The starting design is a helical minibinder of 69 residues that lays its first two helices against a C-type lectin domain-containing protein from Salmonidae. Every structure here is a computed model of the pair, and every outcome is a prediction drawn from such models, not a measurement.

Target: MTMLTSLLLLSAAFALGDANSLLEEDLCPSGWTKYGSRCLMFVKTTRSWPEAERYCVSLGDQLVSVPNVVEYLGANLASVHSSEEDQFLQALVLVKTVGFPPTWIGGFYSVKDRRWFWSDGSDFDHQNWAEGRPDAGARESCVHINFGGQQLWNNALCERSLPSVCSLRLLPLRQSIH

Starting design: MMTKKQYENLKHIKRIVKIARKVGNEELLEEARETAEEVIEGNISDEELEEKVEKMEEELMDFLRRRAQ

Computed backbone of the complex, before any changes:
């Protein structure tokens, strides 16, 4: 192996290391926790579901204007698409509160359409309801985690004041300009 | 992004937290919270995570045995 070949291999290894470091460090803003192509933030201040959703959107709007190698695509109350994501959200809430308080996520029921939606527009393709839920109590219902002894999902009046989890979407790496 | 070992050990940590709160073991509760934080921040290897969870489970069992006497 020649000296030139060795220098080229060192340069490539260094560049790969730098790229990985930048991707990991720059994916989430300070105060947000990375999960896949999304960043999550627990919001301790209690709000009604609509006010919590508006707050998450406002945070995303502020971040979208920041020049960055990785683009932020906006934020909503968190959607949940797997049992692993459910577990991660519970861990995040545990870390921030030392407990399992009821916490808003982005699910809501549309009476007109007679189905559940995520406020971020993603498919409602995962469910983790507590026993006996969702029930027919309220005309309009919103979803929170950490209900009951098993910390599963509940549908509650959207006017209840709860803490929440915001989710910030990132531009997929394939669509990043570089 | 979550490894199988992370998923399983977070379930163990949740159980430890529930029991530690119920029996009032604040030191173990904080240890479990800190370990969960290391997991969600990606600051712990799967091997170290398993070792910490095992130690916490042993500490909890020892605590419960002493109270049963």
């Amino acid at each position: 192996m020649t000296m030139l070949t060795s220098l080229l291999l060192l340069s490539a290894a260094f560049a790969l290391g730098d790229a990985n470091s930048l991707l990991e460090e720059d994916l989430c803003p300070s105060g947000w926790t990375k999960y896949g192509s999304r960043c999550l933030m627990f919001v301790k201040t209690t709000r009604s579901w609509p006010e919590a959703e508006r707050y998450c959107v406002s945070l995303g709007d502020q971040l979208v204007s920041v020049p960055n190698v990785v683009e932020y695509l906006g934020a909503n109350l968190a959607s949940v698409h797997s049992s692993e994501e459910d577990q991660f959200l519970q861990a995040l809430v545990l870390v921030k509160t030392v407990g399992f308080p009821p916490t808003w996520i982005g699910g809501f029921y549309s009476v007109k359409d007679r189905r559940w939606f995520w406020s971020d527009g993603s498919d409602f393709d995962h469910q983790n309801w507590a026993e006996g839920r969702p029930d027919a109590g309220a005309r309009e219902s919103c979803v929170h985690i950490n209900f009951g002894g098993q910390q599963l999902w509940n549908n509650a009046l959207c006017e209840r004041s709860l803490p929440s989890v915001c989710s910030l979407r990132l531009l997929p790496l394939r669509q990043s300009i570089h | 992004m979550m490894t199988k070992k992370q998923y399983e050990n977070l379930k163990h940590i949740k159980r430890i937290v529930k029991i530690a709160r119920k029996v009032g073991n604040e030191e173990l509760l904080e240890e479990a919270r800190e370990t969960a934080e290391e997991v969600i921040e990606g600051n712990i290897s799967d091997e170290e995570l398993e070792e910490k969870v095992e130690k916490m489970e042993e500490e909890l069992m020892d605590f419960l045995r002493r109270r049963a006497q």

The binder follows the target helix running from Ser83 to Val95. At one end, binder Met2 and Tyr7 cover target Ser83, Glu84, Gln87 and Phe88. Further along helix 1, binder Lys14 and Lys18 hydrogen-bond to target glutamines, Val17 rests on target Leu94 and Phe100, and Arg21 reaches the backbone of target Val98. Helix 2 runs back alongside, setting Arg33, Glu37 and Ile40 around target Val95.

The first candidate, Lys11Asp, scores far below the starting design. In helix 1, Lys11 only grazes target Gln87, yet with aspartate the binder cannot be placed reliably. So light a contact hardly explains that; the new negative charge, or aspartate's poor fit in helices, may be responsible. The start remains the parent sequence.

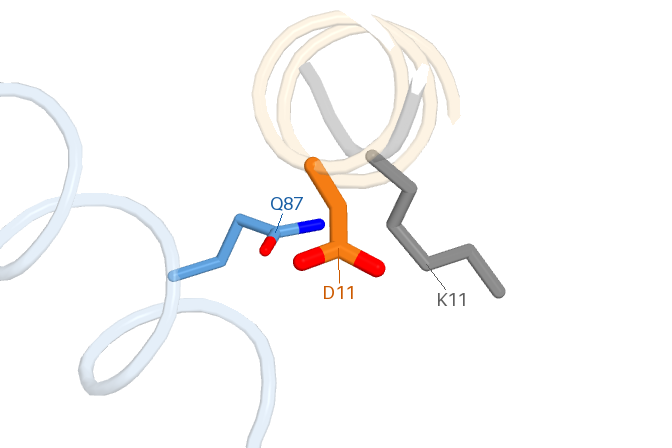
Lys11Asp laid onto the earlier pose beside target Gln87, with the old side chain gray, the new one orange and the target blue. Here and below, any dashes link polar atoms that lie close in one sampled model; the text goes by what most predictions agree on, which may be fewer bonds.

Asp62Ala is predicted to be helpful and joins the parent sequence. Neither side chain at this helix 3 position keeps contact with the target. Elsewhere, binder Lys14 gains a hydrogen bond to the backbone of target Gln150, while binder Arg21 loses its bond to target Val98. The benefit is presumably indirect, perhaps through alanine's preference for helices.

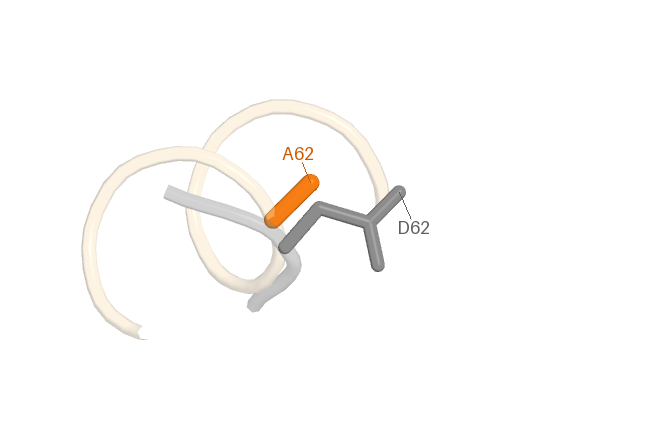
Asp62Ala, with no target residue near enough to draw.

With Val17Glu, the design scores far below the parent sequence. Valine sits against target Leu94 and Phe100, whereas glutamate finds no lasting partner and the binder adopts a different pose. Burying a carboxylate on that hydrophobic patch is probably too costly, so valine stays.

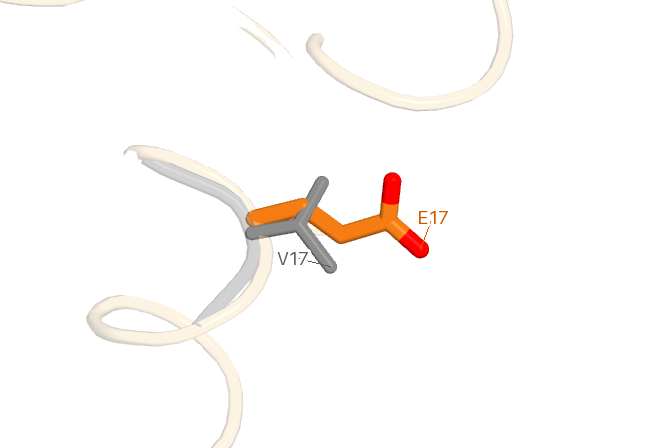
Val17Glu, with the old binder laid onto the new pose and no target residue within drawing range.

Tyr7Arg is predicted to be very harmful and is dropped. Tyrosine lies across target Ser83, Glu84 and Gln87, and arginine keeps only the latter two. Binder Met1 also leaves target Gly36, and binder Lys14 loses its bond to target Gln150. A positive charge beside Glu84 looks attractive, but this site may depend more on uncharged packing.

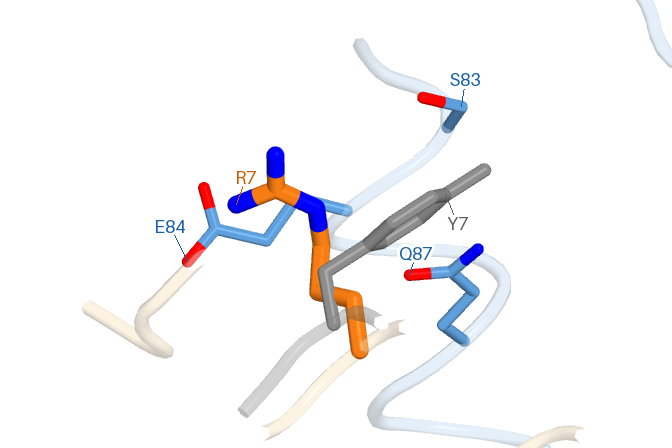
Tyr7Arg with target Ser83, Glu84 and Gln87.

The Arg21Glu candidate scores far below the parent sequence. In the parent, Arg21 just brushes the target loop at Val98, Gly99 and Phe100, and glutamate makes no stable contact there. Being shorter and unable to donate a hydrogen bond to backbone carbonyls, it seems a poor match for that loop. Arginine is kept.

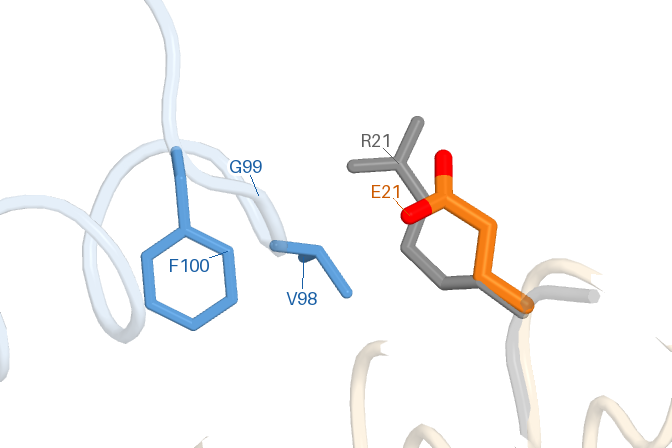
Arg21Glu near target Val98, Gly99 and Phe100.

Together, Met2Leu and Tyr7Met score above the parent sequence, and both are carried forward. In the binder's N-terminal loop, Leu2 keeps methionine's packing against target Glu84 and Phe88, gives up Gln87 and adds a backbone hydrogen bond to Glu84. Binder Met7 covers target Glu84 and Gln87, though not Ser83 as tyrosine does. Binder Met1 moves from target Gly36 to Glu84, and binder Arg21 recovers its bond to target Val98. This end may be seating better, but neither swap can be credited alone.

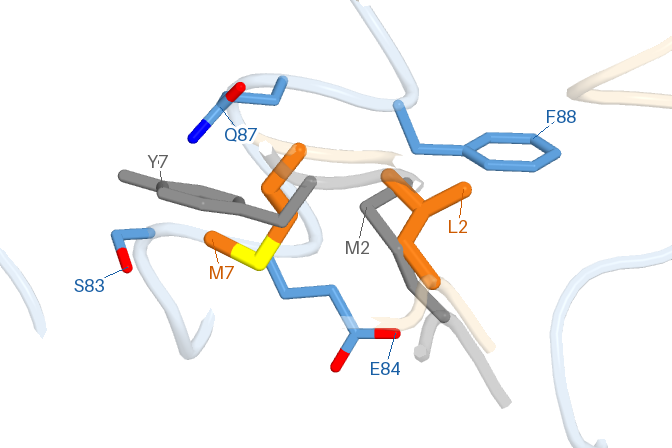
Met2Leu and Tyr7Met with target Ser83, Glu84, Gln87 and Phe88.

Pairing Leu2Ile with Glu37Ser is predicted to be strongly harmful, and neither is kept. Ile2 still meets target Phe88 but loses both the packing and the hydrogen bond at Glu84, while Ser37 touches target Val95 as glutamate does. Binder Met1 and Lys14 also let go of target Glu84 and Gln150, respectively. Isoleucine's branching near the backbone may disturb the loop, although the serine could contribute.

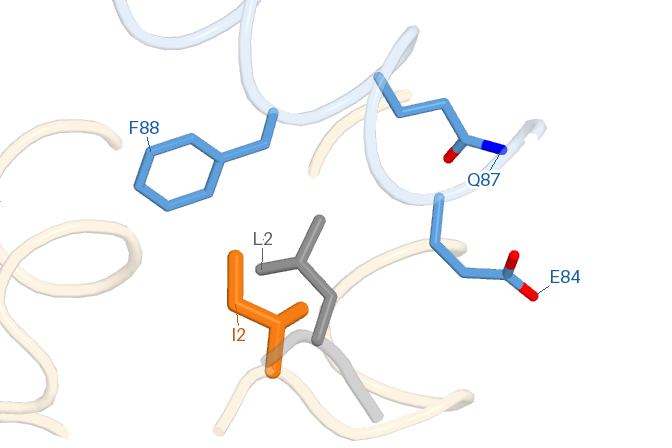
Leu2Ile with target Glu84, Gln87 and Phe88.

A candidate carrying Glu37Phe and Glu41Thr scores far below the parent sequence and is set aside. On helix 2, position 37 stays against target Val95, position 41 loses a faint contact with target Thr33, and binder Met1 comes off target Glu84. These modest changes do not account for so large a drop.

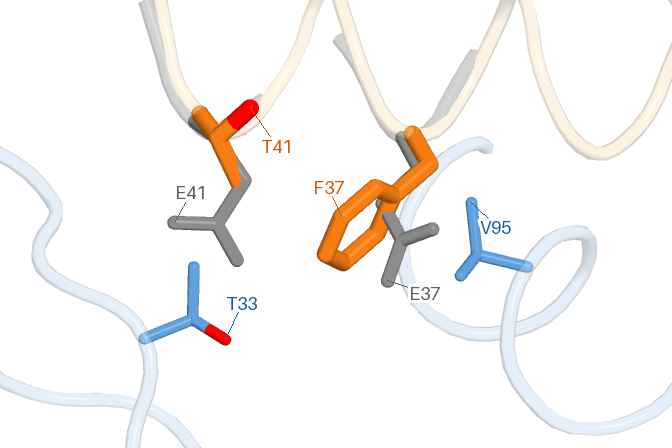
Glu37Phe and Glu41Thr with target Thr33 and Val95.

Arg33Glu is predicted to be very harmful. Arginine lays its long side chain from helix 2 over target Val95 and Val98, and with glutamate no dependable pose emerges. Shorter reach and reversed charge could both matter at the end of the target helix, where backbone carbonyls tend to be exposed. The parent sequence keeps Arg33.

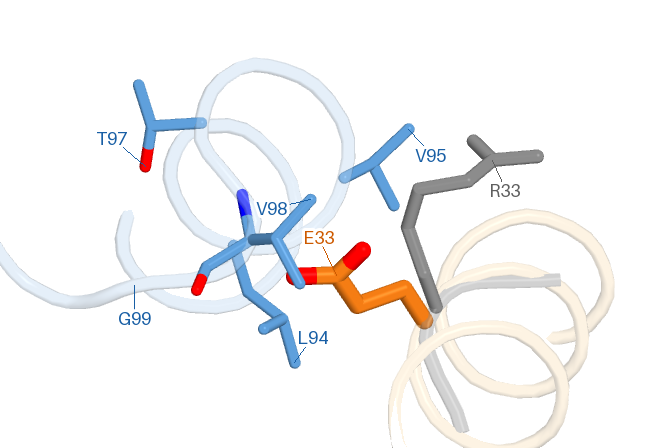
Arg33Glu laid onto the earlier pose, with target Leu94, Val95, Thr97, Val98 and Gly99.

Met1His combined with Val17Met scores far below the parent sequence, which stays unchanged. In the parent, Met1 contacts target Tyr35 and Glu84, and Val17 fits against target Leu94 and Phe100; the candidate has no convincing placement. Methionine may be too long for valine's spot, but its effect cannot be separated from the histidine's.

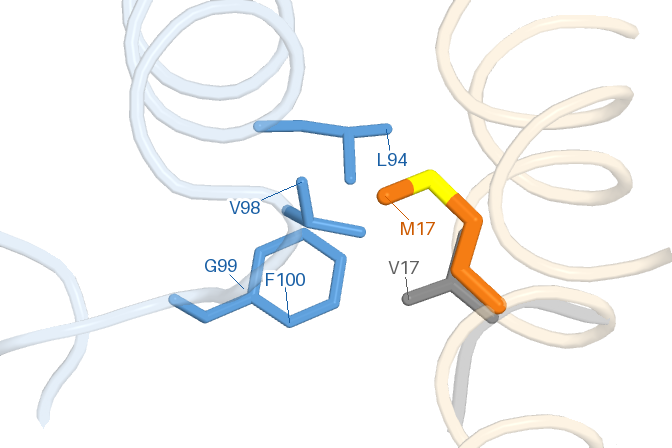
Val17Met laid onto the earlier pose, with target Leu94, Val98, Gly99 and Phe100.

The Lys18Asn swap is predicted to be helpful and enters the parent sequence. Lysine hydrogen-bonds to target Gln151 and the backbone of Gly149, whereas asparagine keeps only the Gln151 bond. Binder Lys14 loses its own bond to Gln151, but binder Arg21 now meets target Gly99 and binder Ala36 meets target Leu94. The shorter, neutral amide plausibly lets both helices settle closer.

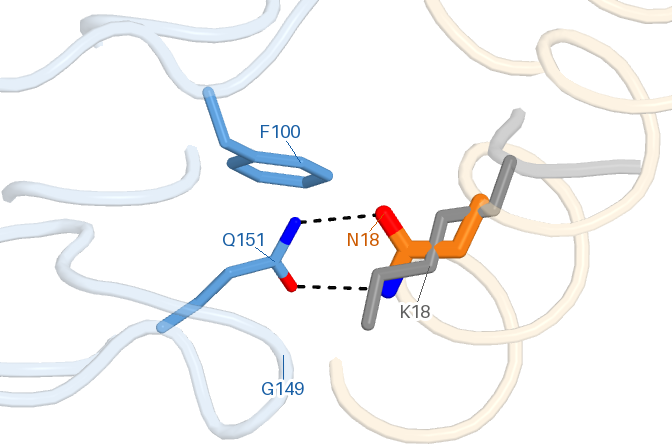
Lys18Asn with target Phe100, Gly149 and Gln151.

With Lys14Arg and Leu29Phe, the candidate scores far below the parent sequence, so neither is adopted. Arg14 trades lysine's hydrogen bond to target Gln90 for one to Gln151, and Phe29 rests on target Val98, which leucine only skims. Binder Arg33 gains target Leu94, but binder Leu2 loses target Glu84 and binder Arg21 loses target Gly99. The added bulk at either position may tilt the binder off its other supports.

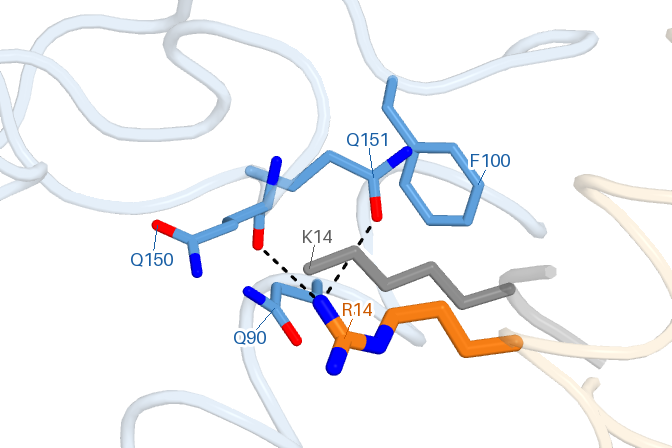
Lys14Arg with target Gln90, Phe100, Gln150 and Gln151.

Met1Phe scores below the parent sequence, and methionine stays. The ring lies against target Glu84, which Met1 by now scarcely reaches. The contacts do not explain the decline, though an aromatic ring probably gains little from an acidic neighbour.

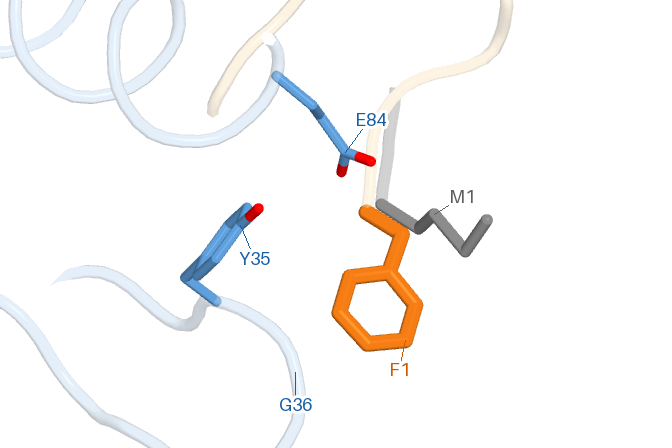
Met1Phe with target Tyr35, Gly36 and Glu84.

Lys11Ser is predicted to be harmless, scoring about level with the parent sequence, which retains lysine. Serine replaces lysine's packing against target Gln87 with a hydrogen bond to it. Neither length nor positive charge seems necessary here, so the earlier result more likely reflects aspartate itself.

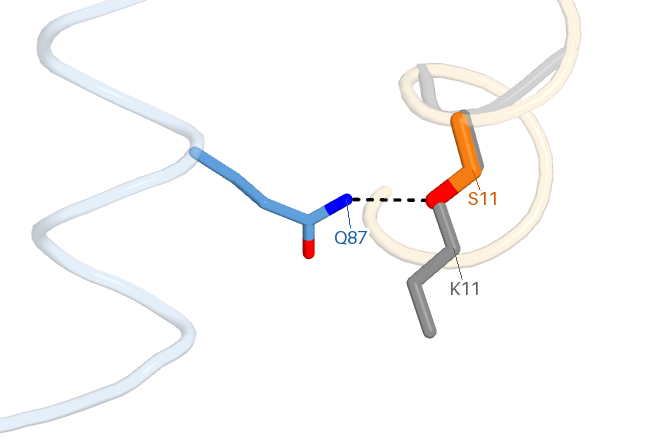
Lys11Ser beside target Gln87.

Met7Glu scores far below the parent sequence and is discarded. Methionine now spans target Ser83, Glu84 and Gln87. Glutamate hydrogen-bonds to Ser83 and still touches the others, but brings its negative charge close to Glu84. Further off, binder Arg21 loses target Gly99, and binder Arg33 loses a hydrogen bond to the backbone of target Val95. Repulsion probably contributes, yet arginine also fares badly here, suggesting that the site prefers no charge at all.

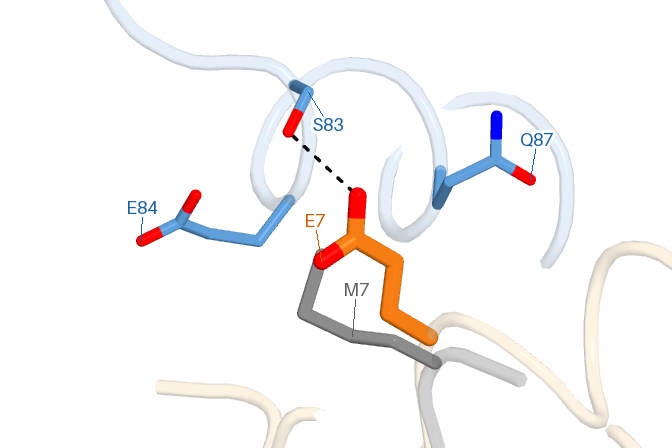
Met7Glu with target Ser83, Glu84 and Gln87.

The best design carries Met2Leu, Tyr7Met, Lys18Asn and Asp62Ala. It scores far above the start, and its interface is predicted with confidence.

Final design: MLTKKQMENLKHIKRIVNIARKVGNEELLEEARETAEEVIEGNISDEELEEKVEKMEEELMAFLRRRAQ

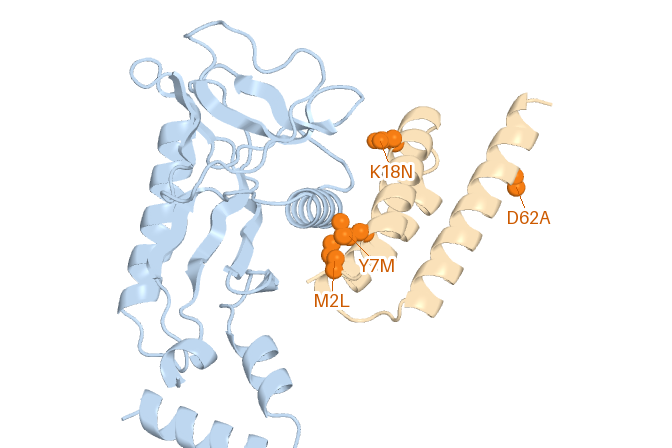
The final complex, with the target pale blue, the binder pale orange and the side chains that differ from the start as orange spheres.

Against this target, the predictions favor uncharged packing at the start of the target helix, with binder Leu2 on target Glu84 and Phe88 and binder Met7 across target Ser83, Glu84 and Gln87. In the middle, they favor a compact hydrophobic residue at binder position 17 against target Leu94 and Phe100. Binder Leu10, Ala36 and Ile40 extend that nonpolar surface, although none is varied. At the edges, the favored design has binder Lys14 bonding to target Gln90 and Gln150, a short amide at 18 for target Gln151, and arginines at 21 and 33 reaching the target backbone at Val98 and Val95. Binder position 11 accepts lysine or serine, and alanine is preferred to aspartate at 62, away from the interface.

The predictions argue against acidic residues at binder positions 7, 11, 17, 21 and 33, arginine at 7 and phenylalanine at 1. Isoleucine at 2, extra bulk at 14, 17 or 29, and replacing Glu37 or Glu41 are also suspect, but that evidence comes only from paired swaps.